The target was a DUF551 domain-containing protein from Pseudomonadaceae.

Target: MSEWISVETALPSDEEGTVAVLTKENDVLTAWATYWSGARSDFACWTFPHPDDDDSVVTHWCRLPPLPKA

Starting binder, a nanobody, numbered sequentially from its first residue: QVQLQESGGGLVQPGGSLRLSCAASGDFDMFRAVGWYRQAPGHQRELVAVKYKNLYDKYTESVKGRFTISRDNARKMVYLQMNSLKPEDTAVYYCNALKPTDKVPGSKGYEYWGQGTQVTVSS

The two are predicted to dock like this:
């Protein structure tokens, strides 16, 4: 059901929050898009929870399901 | 404390080339994205090229194959090589960069802009 979206086709909006990303090395990670201040359509970079992943080149992304309710 | 300073603009004939340079002071290694925008009189500022740390380089369609963005971390420089220039490329060109903030979803980065350099392509 979920489909990988190519970054060449679309980038997530700031409403997507944390998403799954596929890297050039074929790793699957979690990340979120950071946008330039003042211009919500200007994607600026992918941001990763772990700093060792900060140089990973993202090729695709996929929405995550909503978090389970407690 | 971060300053971006462009150079290399000027007057050029159609079909000519220019290389724009952007010198950064401070924090260059922290920039996650660097890029060039341009603004012609009466128009909004538009993206020309962006070099990301973790995404493919992007170019606006009208410059693909003609312009090349590059980054030299040792010299703390960003370049825009502009080939096959057209009158439509006439604009003030601005260097920009983004430095990340907190690692929290939804946070915004700090953005920095240069003062601009004029490129004029006369027919």
């Amino acid at each position: 059901m979920s489909e990988w979206i190519s970054v060449e086709t679309a980038l997530p909006s700031d409403e997507e929050g944390t998403v799954a990303v596929l890297t050039k090395e074929n790793d699957v990670l979690t990340a979120w898009a950071t946008y330039w201040s003042g211009a919500r359509s200007d994607f600026a970079c992918w941001t990763f929870p772990h700093p060792d992943d900060d140089d990973s080149v993202v090729t695709h992304w996929c929405r995550l399901p909503p978090l389970p309710k407690a | 404390q971060v300053q971006l300073q462009e150079s290399g603009g000027g007057l050029v004939q159609p079909g000519g080339s220019l290389r724009l340079s952007c010198a950064a002071s401070g924090d260059f290694d922290m920039f996650r994205a660097v890029g060039w925008y341009r603004q012609a009189p009466g128009h909004q500022r538009e993206l020309v090229a962006v070099k990301y740390k973790n995404l493919y380089d992007k170019y606006t369609e009208s410059v693909k194959g003609r312009f090349t963005i590059s980054r030299d971390n040792a010299r703390k420089m960003v370049y825009l090589q502009m080939n096959s220039l057209k009158p439509e490329d006439t604009a003030v060109y601005y260097c920009n960069a983004l430095k990340p903030t907190d690692k929290v979803p939804g946070s915004k980065g700090y953005e920095y802009w240069g003062q601009g350099t004029q490129v004029t392509v006369s027919s």

Every structure and outcome described here was computed rather than measured, so experiments might show something different.

The first mutant carried R32Q, in CDR1. Its predicted affinity for the target improved, and it became the template. The starting binder had not settled into a pose that could be trusted, so nothing firm can be said about what R32 touched. In the mutant, Q32 packed against C45 in one of the target's strands. Glutamine is polar but uncharged, and removing arginine's charge may have suited this spot.

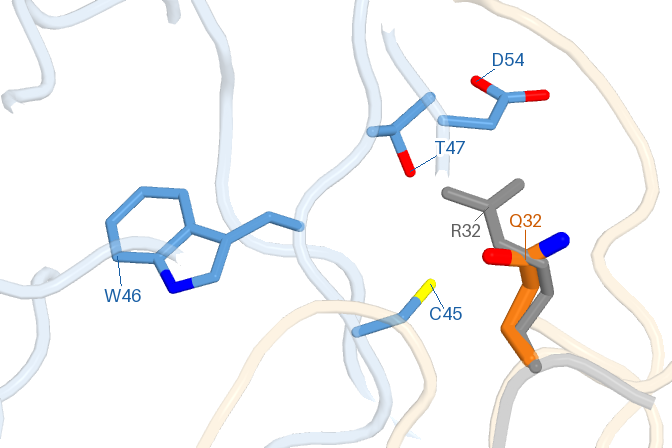
Close-up of R32Q, with the old side chain in gray, the new one in orange and target residues C45, W46, T47 and D54 in blue. Dashes in these pictures mark polar contacts in a single prediction; the description keeps to bonds found in a majority of the models.

With V104R, in CDR3, the affinity of the binder for the target was predicted to stay where it was, and the template was kept. V104 had made a hydrogen bond to the target's W32 through its backbone, and R104 made the same one. A backbone contact need not depend on the side chain, which probably explains why so different a residue changed so little. Binder residue P105 also came to rest on the target's G17, without evident benefit.

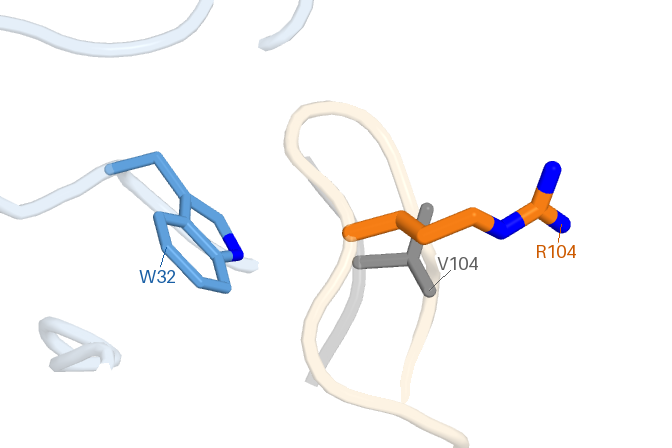
Close-up of V104R beside target residue W32.

If the binder underwent Y56R in CDR2 together with K108E and E111D in CDR3, its complex with the target was expected to form less readily. The template stayed in place. There, Y56 packed on the target's V7 and E8. K108 formed a salt bridge with D14 and lay against Y35, W36 and S37, while E111 packed on W36 and formed a salt bridge with R40. The mutant gave no dependable pose, so the fate of these contacts is unknown, and the loss cannot be assigned to any one of the three mutations.

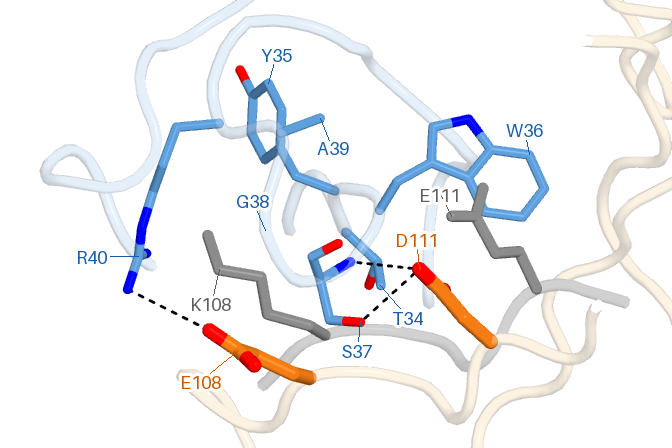
Close-up of K108E and E111D, with target residues T34 to R40 drawn.

The next mutant combined K53N, L55K and Y56W in CDR2 with K103T in CDR3, and the predicted change in its binding was a decrease. The template was retained. In it, K53 only grazed the target's D54, D55 and V57, L55 packed on V7, L11 and F43, and Y56 sat against V7 and E8. K103 formed a salt bridge with D54, and its side chain hydrogen-bonded to the backbone of F48. The mutant's pose could not be relied on. Threonine has no charge with which to hold D54, a plausible cost, but only one among four mutations.

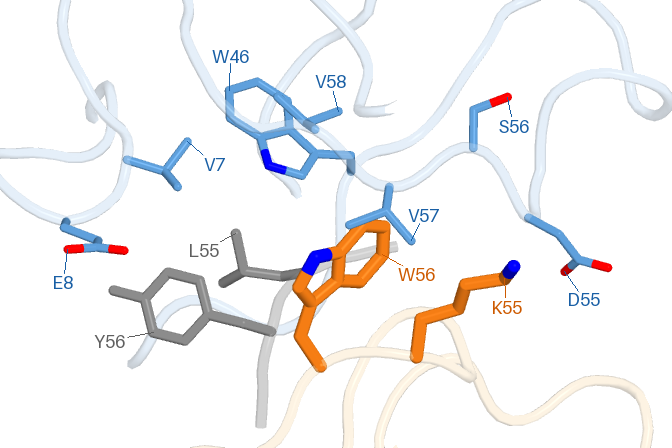
Close-up of L55K and Y56W, with the mutant laid onto the earlier design's pose near target residues V7, E8, W46 and D55 to V58.

The computed outcome of N54W in CDR2 with A97N in CDR3 was a large loss of binding to the target, and the template was unchanged. Its N54 was richly engaged: the side chain hydrogen-bonded to the backbones of the target's W46 and D54 and packed on W46 and F48, while its backbone paired with that of V58. A97 merely brushed W36. No trustworthy pose emerged for the mutant. Tryptophan is much bulkier than asparagine and may not have fitted the same space, though A97N was not tested separately.

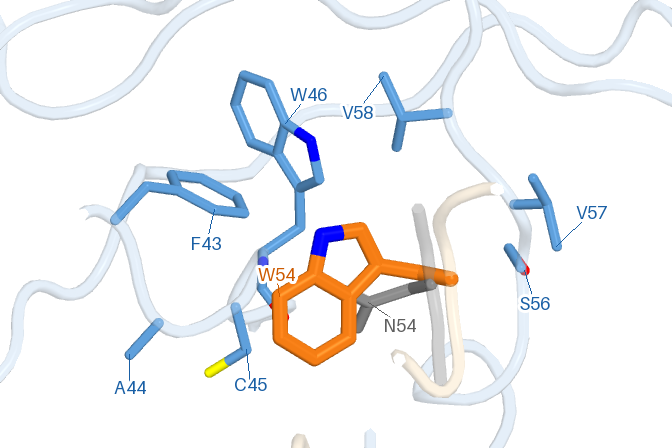
Close-up of N54W, with the mutant laid onto the earlier design's pose near target residues F43 to W46 and S56 to V58.

When the template was edited by L55Y in CDR2 and by L98V, K103R and E111D in CDR3, it was predicted to bind the target more strongly, and this mutant became the new template. Y55 kept the packing on the target's V7, L11 and F43, added W46, and gained a side-chain hydrogen bond to the backbone of V7. R103 preserved both of K103's polar contacts, with D54 and the backbone of F48, and also packed on W32 and P51. V98 held W36 but gave up A44, and D111 held W36 but lost the salt bridge with R40. Elsewhere, Q32 gained a hydrogen bond to D54. Tyrosine, both aromatic and polar, seems well matched to its surroundings, but four mutations shared the gain.

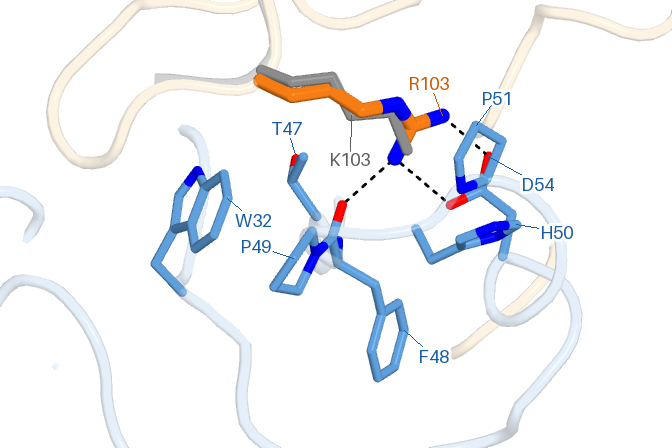
Close-up of K103R, with target residues W32, T47 to P51 and D54 drawn.

Another mutant carried Y56R in CDR2 with V104R, K108E and G109P in CDR3, and its predicted affinity for the target worsened. The template was kept. R56 formed a salt bridge with the target's E8 but no longer packed on V7. R104 still only skimmed W32. E108 lost K108's salt bridge with D14, stayed against W36 and S37, and hydrogen-bonded to S37. P109 lost G109's backbone hydrogen bonds to Y35 and S37 but packed on T34 and W36. Opposite charges account for the new contact with E8, yet the contacts do not reveal which mutation was costly.

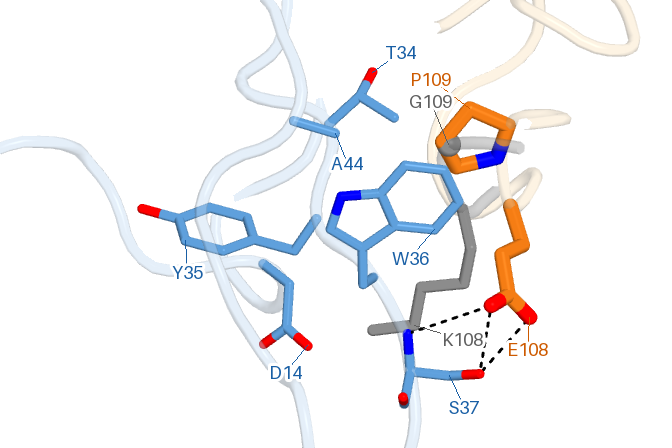
Close-up of G109P and K108E, with target residues D14, T34 to S37 and A44 drawn.

With P100G, D102E and G106S, all in CDR3, the affinity of the binder for the target was predicted to fall steeply, and the template stood. Its P100 packed on the target's T47, D102 just reached T47, and G106 lightly touched D14 and W32. The mutant had no reliable pose. Contacts this modest do not explain so large a drop.

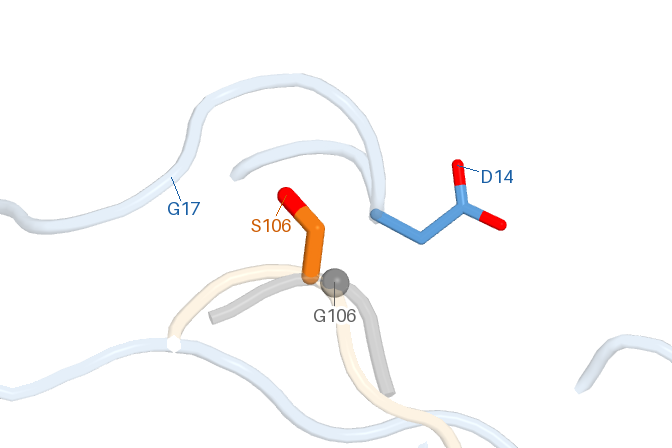
Close-up of G106S near target residues D14 and G17.

If the template underwent N54H in CDR2 and R103W in CDR3, its complex with the target was predicted to form less readily, so it was not replaced. The whole pose shifted. H54 hydrogen-bonded to the backbone of the target's D55 and packed on D55 and V57, abandoning N54's contacts with W46, F48 and V58. W103 kept only W32, losing P51, the backbone of F48 and the salt bridge with D54. Tryptophan carries no charge to pair with D54, which may have contributed, but N54H changed at the same time.

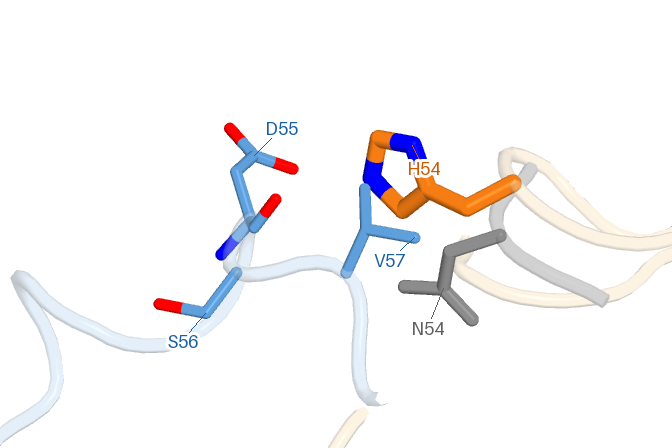
Close-up of N54H, with the old binder laid onto the new pose near target residues D55, S56 and V57.

For K108E alone, in CDR3, the predicted change in binding was essentially none, and the template remained. E108 lost the salt bridge with the target's D14 and the packing on W36, keeping only S37. G109 lost its backbone hydrogen bonds to S37, while D111 regained a salt bridge with R40. That new charge pairing may have offset what was lost. The bridge from K108 to D14 therefore appeared dispensable in the model.

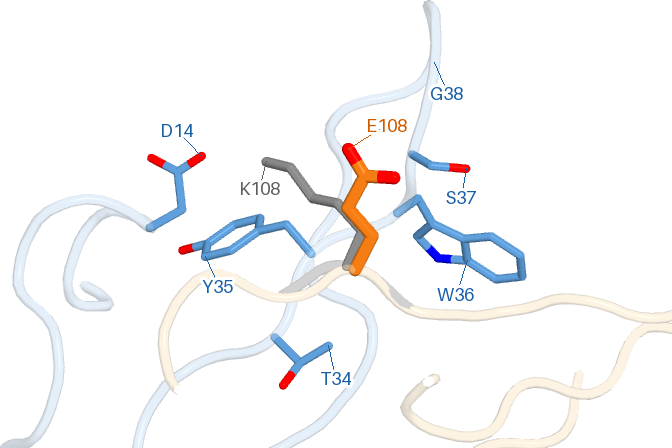
Close-up of K108E, with target residues D14 and T34 to G38 drawn.

The outcome of Y55K with Y56W, both in CDR2, was a predicted loss of binding to the target, and the template was kept. K55 still packed on the target's L11 and F43 but lost W46 and both of Y55's contacts with V7. W56 held E8 but exchanged V7 for T59. K53 gained a salt bridge with D55, which evidently did not compensate. Lysine's charge is a poorer match than tyrosine's ring for a largely hydrophobic patch, a likely but unisolated cause.

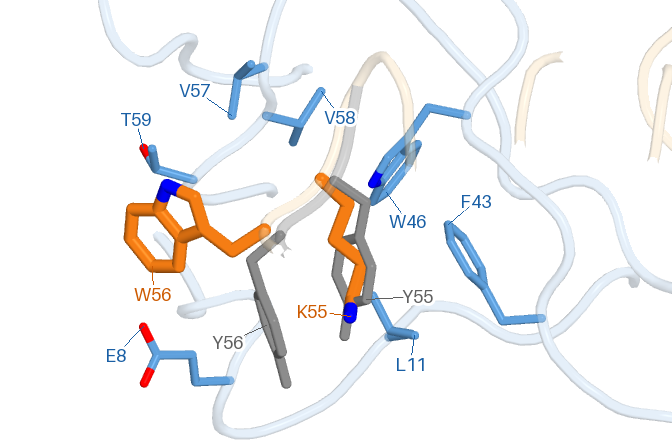
Close-up of Y55K and Y56W, with target residues E8, L11, F43, W46 and V57 to T59 drawn.

When the template was edited by P100V, K108E and G109P, all in CDR3, it was predicted to bind the target more strongly, and the mutant took over as template. V100 only grazed the target's C45 and T47, where P100 had packed on T47. E108 gave up D14 but stayed against W36 and S37, hydrogen-bonding to both the side chain and the backbone of S37. P109 exchanged G109's backbone hydrogen bonds for packing on T34 and W36. Proline offers nonpolar surface that glycine lacks, which may have helped beside W36. Since K108E alone had changed little, the gain probably needed P100V, G109P or both.

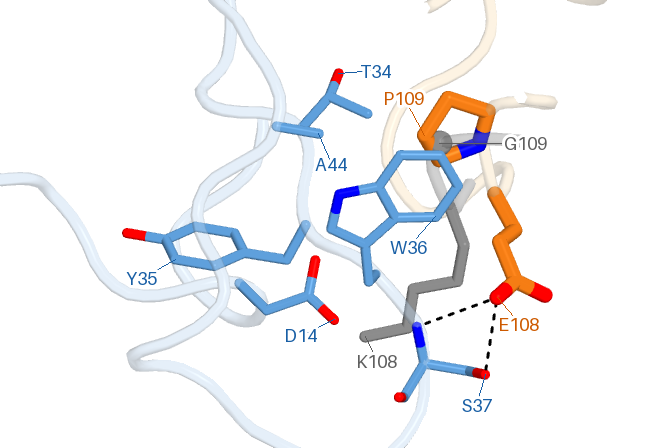
Close-up of K108E and G109P in this mutant, with target residues D14, T34 to S37 and A44 drawn.

A further mutant joined A33H in CDR1, Y56F in CDR2 and P109V in CDR3, and its predicted affinity for the target worsened. The template was retained. H33 packed on the target's W36 and A44 and hydrogen-bonded to the backbone of A44, whereas A33 had hardly met A44. F56 kept Y56's packing on V7 and E8. V109 held W36 but lost T34, and E108 lost its hydrogen bond to the backbone of S37. These mixed changes do not clearly explain the result.

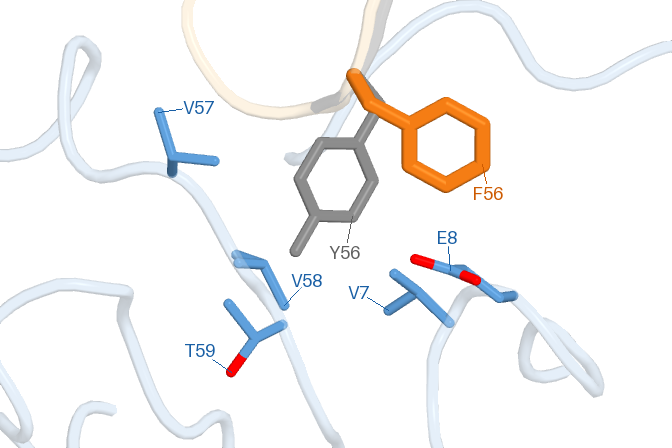
Close-up of Y56F, with target residues V7, E8 and V57 to T59 drawn.

With Q32F in CDR1, N54I in CDR2, and V104T and D111V in CDR3, the affinity of the binder for the target was predicted to fall sharply, and the template did not change. In it, Q32 packed on the target's C45 and hydrogen-bonded to D54, N54 kept its network around W46, F48, D54 and V58, V104 skimmed W32, and D111 packed on W36. The mutant's pose was too uncertain to read. Phenylalanine and isoleucine side chains cannot form the hydrogen bonds made by Q32 and N54, a probable part of the cost.

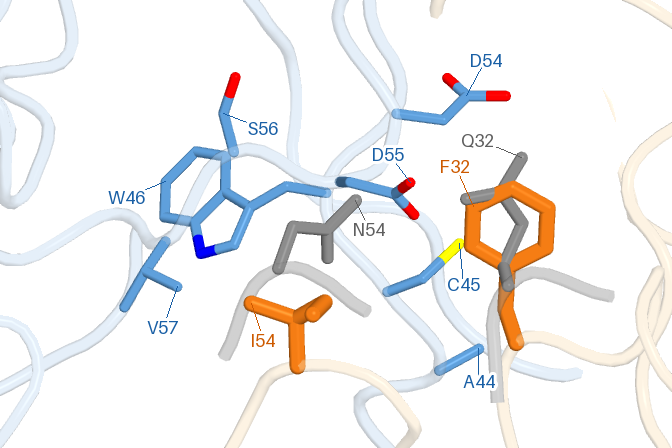
Close-up of N54I and Q32F, with target residues A44 to W46 and D54 to V57 drawn.

If the template underwent N54L and Y55W in CDR2 and P109I in CDR3, its complex with the target was predicted to form far less readily, and it was kept. Besides N54's network, it had Y55 packed on the target's V7, L11, F43 and W46, and P109 on T34 and W36. The mutant again lacked a dependable pose. Leucine is close to asparagine in size but cannot hydrogen-bond through its side chain, which hints that polarity matters at position 54. The other two mutations may also have contributed.

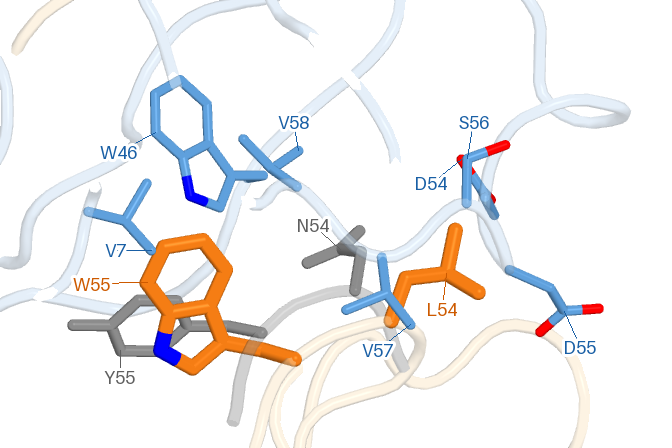
Close-up of N54L and Y55W, with the mutant laid onto the earlier design's pose near target residues V7, W46 and D54 to V58.

The following mutant held Y52V in CDR2 with V104F, P105Y and P109D in CDR3, and the predicted change in its binding was a large decrease. The template stayed. Its Y52 packed on the target's F43, V104 grazed W32, P105 packed on W32, and P109 lay against T34 and W36. No pose could be trusted for the mutant. Aspartate would put a charge where nonpolar proline had met W36, a possible cost that the other mutations obscure.

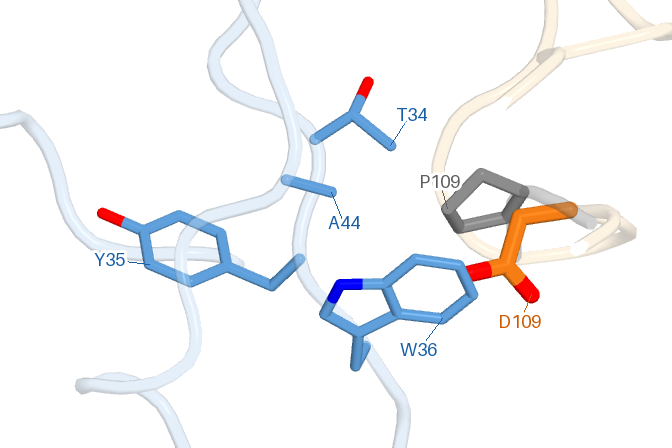
Close-up of P109D, with the mutant laid onto the earlier design's pose near target residues T34, Y35, W36 and A44.

The outcome of K58R in CDR2 with Y110E in CDR3 was a predicted gain in binding to the target, and this mutant became the template. K58 had made no steady contact, whereas R58 formed a salt bridge with the target's D42. E110, like Y110, hardly touched W36. R103 also came to pack on T47. The new pairing of opposite charges is the likeliest source of the gain, although the two mutations were not separated.

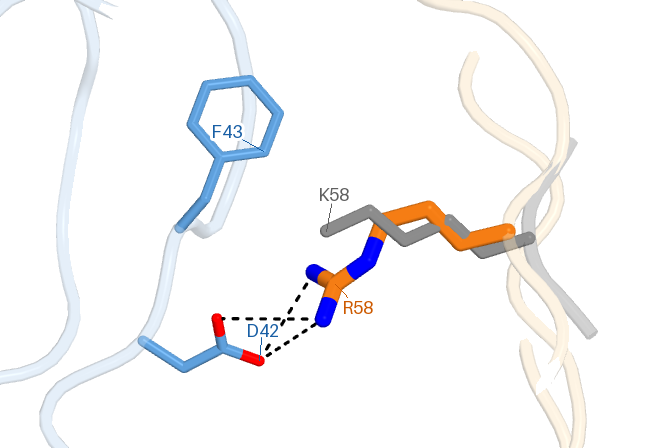
Close-up of K58R near target residues D42 and F43.

When the template was edited by Y52D in CDR2 and by P105T, P109I and D111E in CDR3, it was predicted to bind the target far less strongly, so it was not replaced. D52 kept the target's C45 but lost F43 and A44. T105 still packed on W32. I109 held W36 but lost T34 and A44. E111 gave up its salt bridge with R40 for packing on S37 and hydrogen bonds to its side chain and backbone. Aspartate has no aromatic ring to cover F43, a likely contribution among four mutations.

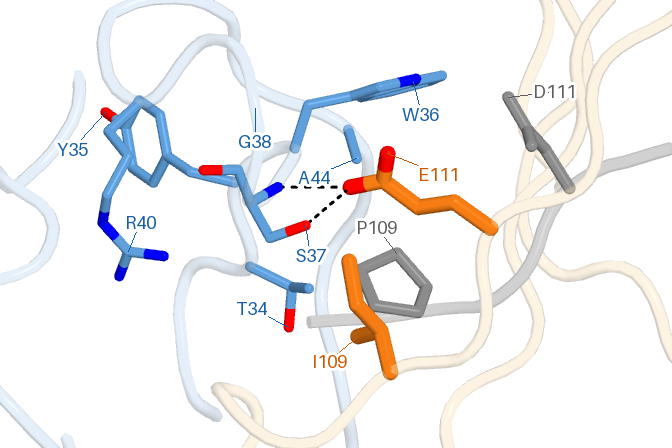
Close-up of P109I and D111E, with target residues T34 to G38, R40 and A44 drawn.

The best design overall was therefore the mutant that introduced K58R and Y110E, predicted to bind far more strongly than the starting binder.

Best design: QVQLQESGGGLVQPGGSLRLSCAASGDFDMFQAVGWYRQAPGHQRELVAVKYKNYYDRYTESVKGRFTISRDNARKMVYLQMNSLKPEDTAVYYCNAVKVTDRVPGSEPEDYWGQGTQVTVSS

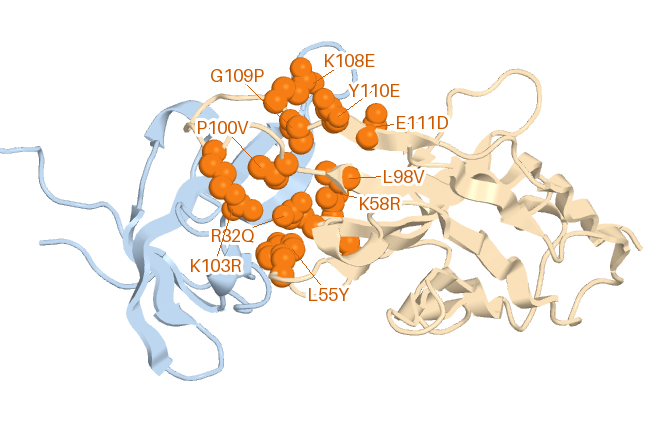
The whole final complex, with the target in pale blue, the binder in pale orange and the side chains that differ from the start as orange spheres.

For this target, the predictions favor a binder that anchors itself through CDR2. Position 54 wants asparagine, small and able to hydrogen-bond to the backbones of W46 and D54; tryptophan, histidine, isoleucine and leucine all appeared in losing mutants. Position 55 favors tyrosine among V7, L11, F43 and W46, rather than lysine or tryptophan. Tyrosine is also the safest choice at 56, beside V7 and E8, and at 52, near F43. Arginine at 58 can reach D42.

In CDR3, position 103 calls for a positive charge facing D54, with arginine preferred. Proline at 109 suits T34 and W36, while valine, isoleucine and aspartate there accompanied losses. Aspartate at 111 can pack on W36 and pair with R40. Position 108 is more forgiving, since lysine and glutamate performed alike when exchanged alone. In CDR1, glutamine at 32 is favored over arginine, the one gain tied to a single mutation.

What to avoid is removing the polar group at 54, the charge at 103 or the aromatic rings of CDR2. Most of these replacements were tried in combination, so the advice for individual positions remains provisional.